Engineer: This site on the addiction module toxin RelE, from Bifidobacterium, mixes a strand edge, greasy side chains and charges of both signs. How does a 71-residue minibinder satisfy them all?

The target is: MNSELRRIAFTPEYLQDLKRLKKKHVDVHAIDAAVRAIMQRETSLLATKYRDHALGGQWRGFRELHISGDWLLIYCINDDALTLVLTRTGSHDRLLSSRVDARTIRGYRRL

The starting binder is: SAYLIEVFLPEGASDPLALAEALLDLTPEELVRFREILRERPPGAPLSAAEIERIVKRVAEEAKAEVARRQ

Co-folded model of the target and the binder:
Amino acid sequence: MNSELRRIAFTPEYLQDLKRLKKKHVDVHAIDAAVRAIMQRETSLLATKYRDHALGGQWRGFRELHISGDWLLIYCINDDALTLVLTRTGSHDRLLSSRVDARTIRGYRRL
Amino acid sequence: SAYLIEVFLPEGASDPLALAEALLDLTPEELVRFREILRERPPGAPLSAAEIERIVKRVAEEAKAEVARRQ
Repeated sequence: MNSELRRIAFTPEYLQDLKRLKKKHVDVHAIDAAVRAIMQRETSLLATKYRDHALGGQWRGFRELHISGDWLLIYCINDDALTLVLTRTGSHDRLLSSRVDARTIRGYRRL
Repeated sequence: SAYLIEVFLPEGASDPLALAEALLDLTPEELVRFREILRERPPGAPLSAAEIERIVKRVAEEAKAEVARRQ
């Protein structure tokens, strides 16, 4: 039987991203369904509806999915701790800029 | 970890957005205090929405009282 994720973690940047989206009047409730799919390990739904896939480069170890259109959710899963880490959310250009500090990204994966 | 807000989700319920929304207006210092209060809870204890609101309110009141004492 697959272990269910039992914990969730937010980065401070994820919280700021969410606040920014709410200030722009984005309907952030769309995040709920995507997070539920991750938590319940709905692999087929993630692959099809959300176009979920692994990231490379400095984001190695993270995944991204598409909430809708250009709106991304970046996350990782620490299987040993059964923890989902909600890392960033927002537009592709904002999140995948080449100026992201690699040390900051590594900090997101600390257990 | 210093970068993460970790919580245990209630069994049979998952509302990570509501949890994140409750935390949005906390300062970095208030977020640290919030995490400290969570760690005082029994390991693995689920966290209800009502309890989250109570803790957020407590953290905000503690911060306000601390500022007042220092002025």

Analyst: It begins by pairing a strand with the target's and laying a helix alongside. Every structure and binding outcome here is computed, not measured. Each mutant is compared with the template, the best design so far.

Engineer: Which way does S14T/L17E shift affinity?

Analyst: Neither way; affinity is likely unchanged, and the template stays. Binder E17 hydrogen-bonds to target Y14 but brings its charge near target D32, effects that may cancel. T14 makes no lasting contact.

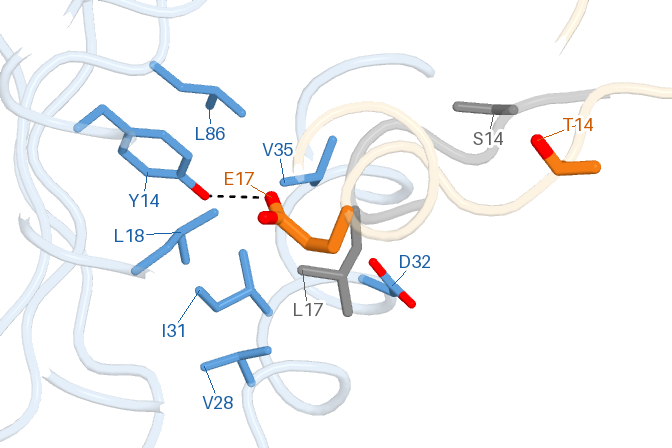
S14T/L17E near target Y14, L18 and D32, with old side chains gray, new ones orange and target residues blue. Dashes in these pictures mark polar contacts in a single prediction; the text follows the consensus of the predictions, so the two can differ.

Engineer: Does Y3F/D15S/P28R cost us any binding?

Analyst: No, it gains predicted binding and becomes the template. Binder F3 settles against target P12, S15 replaces a like-charge encounter with target D32 by a hydrogen bond, and R28 forms a salt bridge with target E13. Any of these could help.

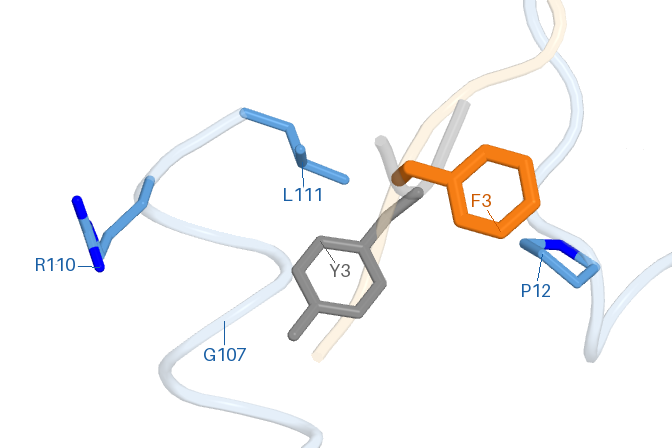
Y3F beside target P12, G107 and L111.

Engineer: Might I5L/F8I bind more poorly?

Analyst: No, binding should be similar, so the template stands. Binder L5 keeps the backbone bond to target F10, and I8 still rests against target R7. The strand seems to tolerate these hydrophobic swaps.

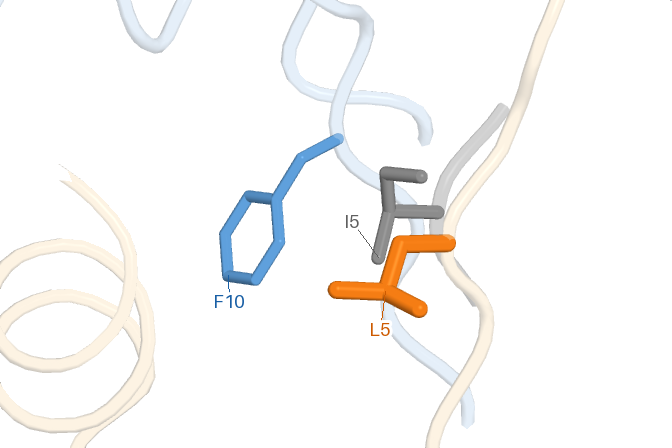
I5L beside target F10.

Engineer: What direction do you predict for E6V/A20V/R28A?

Analyst: Downward; affinity likely drops. Binder A28 gives up the salt bridge to target E13. V20 reaches target L15 and L18, but binder L19 and L23 lose target F10, perhaps pushed off by the added bulk. V6 moves its contact from target A9 to R7.

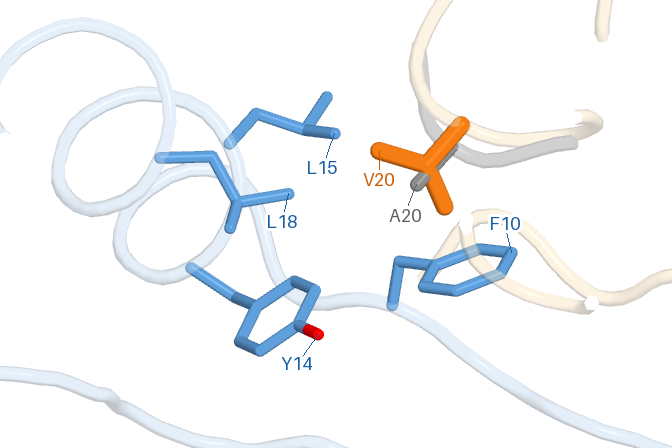
A20V among target F10, Y14, L15 and L18.

Engineer: Is there a binding cost to I5L/S15D/R28E?

Analyst: Yes, the prediction is a loss. Binder D15 faces target D32 again, E28 cannot pair with target E13, and L5 loses its backbone bond to target F10. Since I5L was tolerated earlier, I suspect the acids.

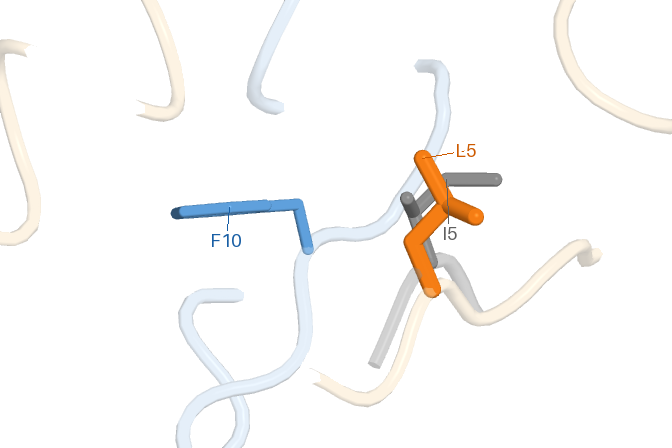
I5L next to target F10.

Engineer: Would you expect poorer binding from S15R/L17P?

Analyst: Yes, poorer binding is expected. Despite its opposite charge, binder R15 only grazes target D32. P17 has no amide hydrogen for the backbone bond to D32, and it leaves target L18, V28 and H29.

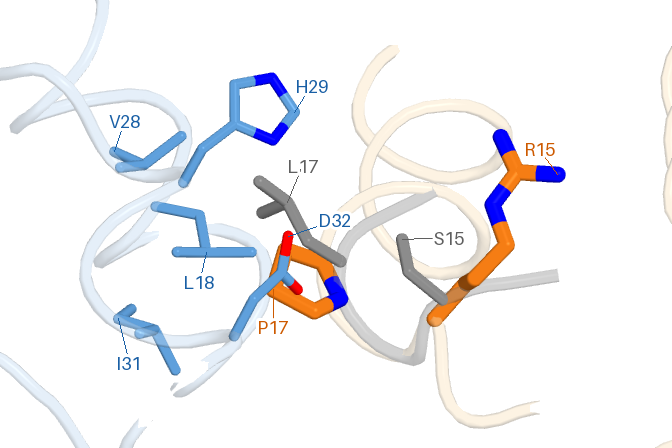
S15R/L17P near target L18, V28, H29 and D32.

Engineer: Predict how V7L/L19Y shifts affinity.

Analyst: Upward; affinity likely rises sharply, and this is the new template. Binder L7 keeps its backbone bond to target I8 while its longer side chain reaches target F10, which Y19 also touches. Hydrogen bonds appear from binder L9 to target R6 and binder S14 to target R36. Better enclosure of F10 may be the cause, though neither swap is isolated.

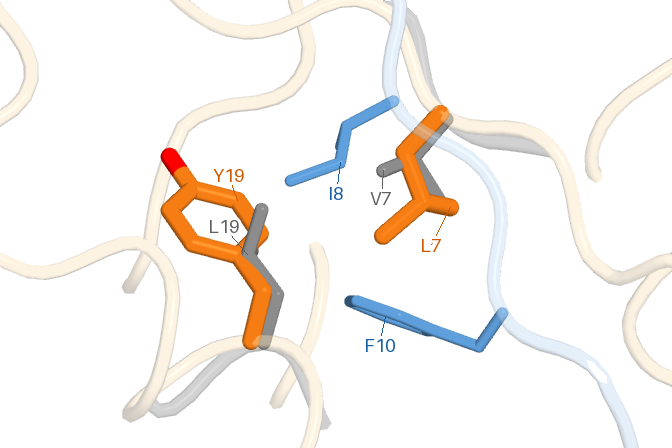
V7L/L19Y beside target I8 and F10.

Engineer: Do we lose anything with F3Y/L7V/S15D?

Analyst: Yes, a great deal of predicted binding. Binder Y3 leaves target P12, and D15 sets acid against acid at target D32. V7 bonds to the backbone of target F10 instead of I8, and binder L9 unpairs from target R6, suggesting a slipped strand.

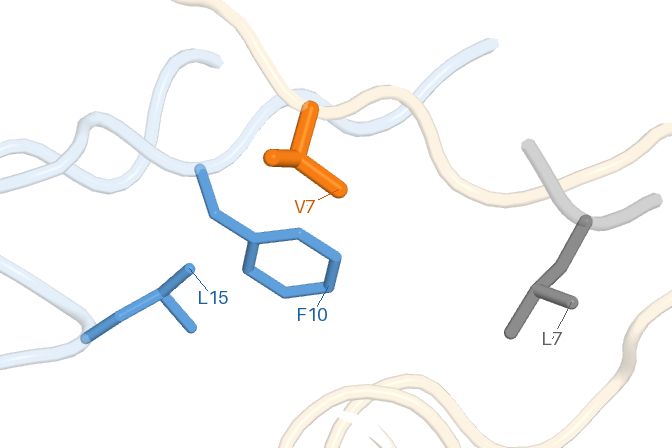
L7V near target F10 and L15, with the old binder laid onto the new pose.

Engineer: Might G12H/Y19R be a weaker binder?

Analyst: Yes, it should be weaker. Binder H12 loses glycine's backbone bond to target E4, and nearby bonds to target R6 and R36 go too, so the loop may need glycine's flexibility. R19 still touches target F10, though without an aromatic ring.

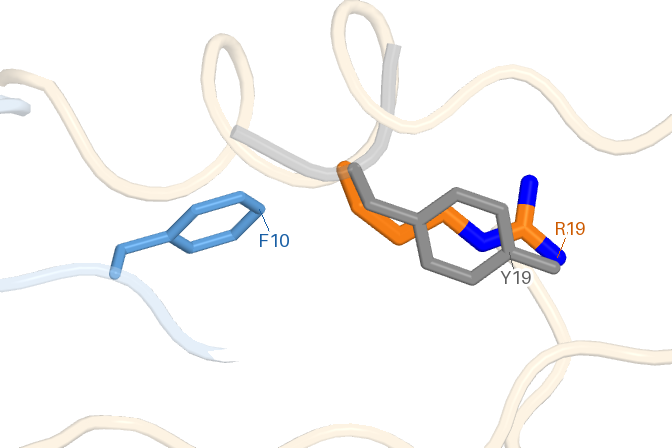
Y19R beside target F10.

Engineer: Where does A20S/R28E take affinity?

Analyst: Far downward, by prediction. Binder S20 puts a hydroxyl against the greasy target F10, and binder Y19 loses that ring. E28 makes no stable contact, but R28 only brushes target P12 in this template, so a broken salt bridge is not an evident explanation.

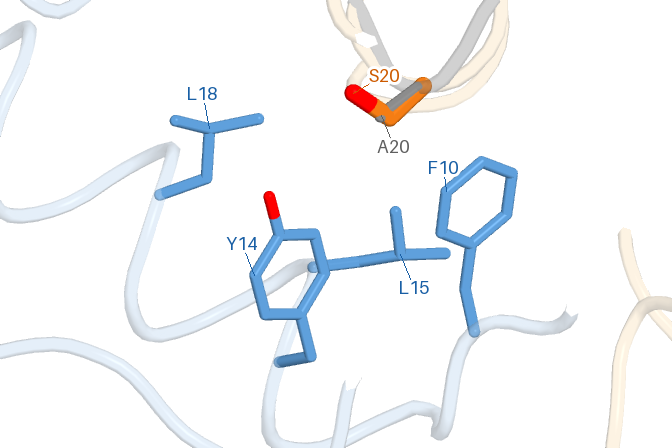
A20S among target F10, Y14, L15 and L18.

Engineer: Does F8Y/L9W/A20D carry a cost?

Analyst: Yes, a large predicted one. Binder W9 spreads onto target V35, R36 and M39, but Y8 loses target R6 and D20 leaves target F10. A carboxylate probably suits that hydrophobic patch poorly, though the aromatic swaps may share the blame.

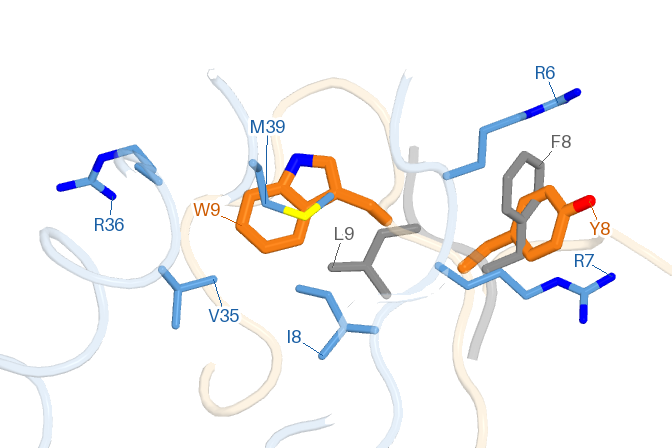
F8Y/L9W near target R6, R7, I8, V35, R36 and M39.

Engineer: Should A13V/S14E bind more poorly?

Analyst: No, it should bind better, and it becomes the template. Binder V13 only skims target E4, R36 and M39, while E14 keeps the backbone bond to R36. An acid near that arginine could help, but the contacts don't explain the gain.

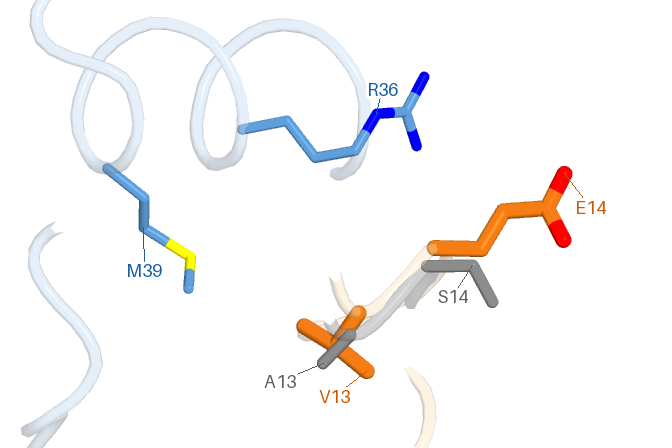
A13V/S14E beside target R36 and M39.

Engineer: What is your prediction for G12V/A20V?

Analyst: Affinity likely falls steeply. The mutant cannot be placed reliably, so its contacts are unknown. Binder G12 bonds to target E4 and A20 lies against target F10; valine may be too bulky for either spot.

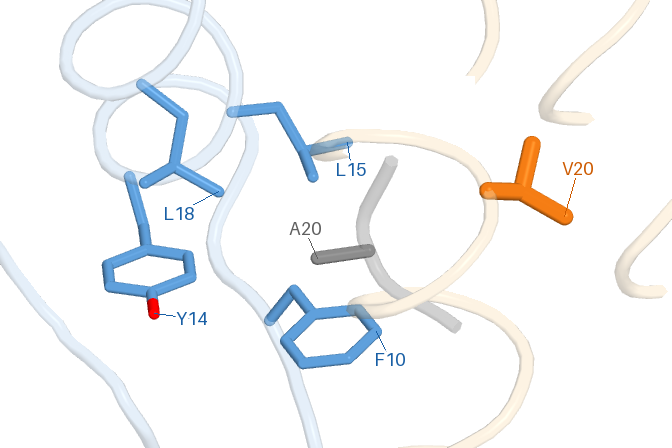
A20V near target F10, L15 and L18, with the mutant laid onto the earlier design's pose.

Engineer: Does L4S/I5K cost binding?

Analyst: Yes, heavily in the prediction. Binder S4 abandons target T11 and L111, and K5 loses the backbone bond to target F10. The pose shifts, with binder L7 pairing to F10 instead of target I8. Hydrophobic side chains here may hold the strand in register.

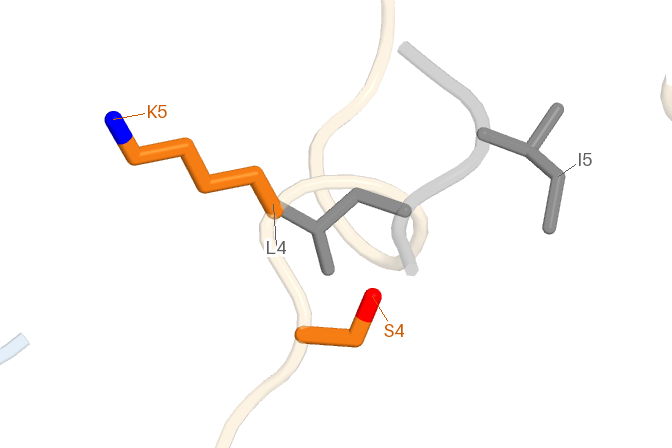
L4S/I5K, with the old binder laid onto the new pose and no target residue close enough to draw.

Engineer: Could I5L/F8P weaken binding?

Analyst: Yes, much poorer binding is expected. Binder L5 stays bonded to target F10, but P8 hardly reaches target R6 and R7, and binder L9 loses a hydrogen bond to R6. Proline suits strands badly and is the likelier cause, as I5L with isoleucine at 8 was tolerated.

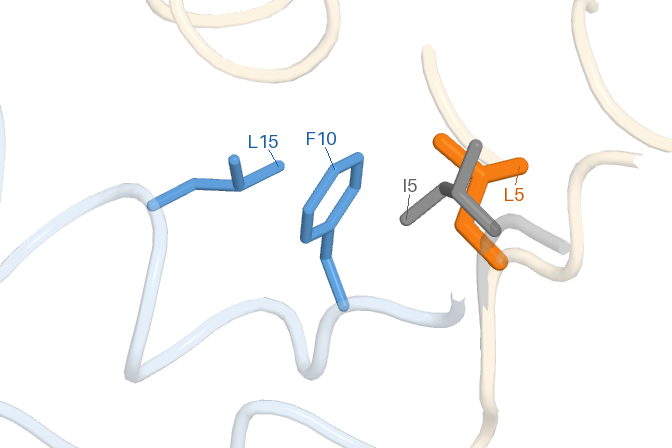
I5L near target F10 and L15.

Engineer: Which direction for I5V/E11P?

Analyst: Downward; affinity likely drops a long way. Binder V5 keeps its bond to target F10. P11 removes a like charge near target E4 but loses contact with target R6, and binder L9 and G12 each lose a hydrogen bond to those residues. Proline may distort the loop.

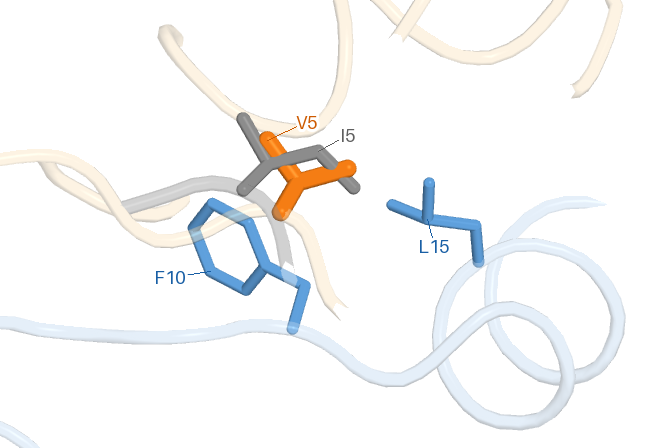
I5V beside target F10 and L15.

Engineer: Is any binding lost with L17Y/L23W?

Analyst: Yes, the predicted loss is large. Binder Y17 no longer touches target H29, and W23 trades target F10 for L15. The pose moves and the strand pairing slips, as though the larger rings don't fit.

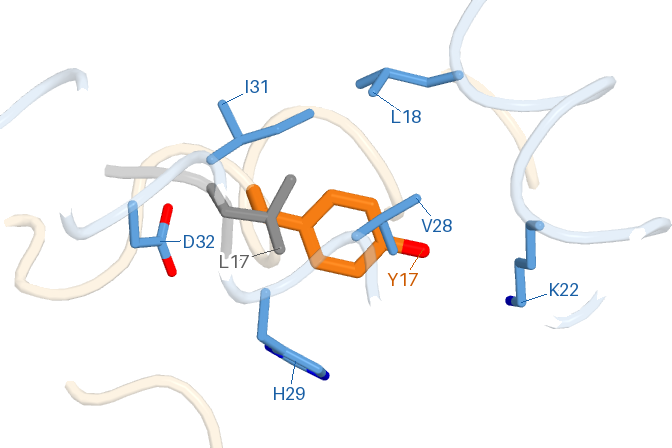
L17Y near target L18, V28, H29 and D32.

Engineer: So which design comes out best?

Analyst: The template carrying Y3F/V7L/A13V/S14E/D15S/L19Y/P28R. It is predicted to bind far better than the start, with a confidently modelled interface.

Its sequence is: SAFLIELFLPEGVESPLAYAEALLDLTREELVRFREILRERPPGAPLSAAEIERIVKRVAEEAKAEVARRQ

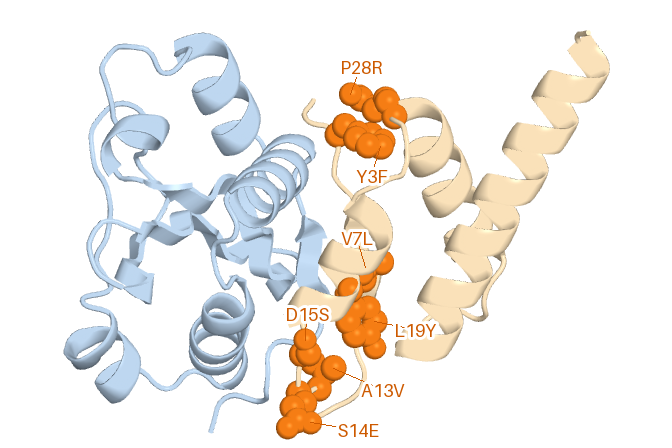
The final complex, with the target pale blue, the binder pale orange and side chains that differ from the start as orange spheres.

Engineer: What does this target want from a binder?

Analyst: The predictions favor a strand held in register, with binder I5, L7 and L9 bonded to the backbone of target F10, I8 and R6, and hydrophobic side chains at 3, 4, 5 and 8. They favor enclosing target F10 with binder L7, Y19, a small A20 and L23, while L17 and L24 cover the neighboring patch around target L18. In the loop they prefer glycine at 12, V13 with E14, and a small neutral hydrogen-bonding residue at 15, facing target D32.

They disfavor acids at binder 15 and 28, proline at 8, 11 or 17, polar or larger residues at 20, and big rings at 17 and 23. Because the swaps come in groups, each single-position preference remains an inference.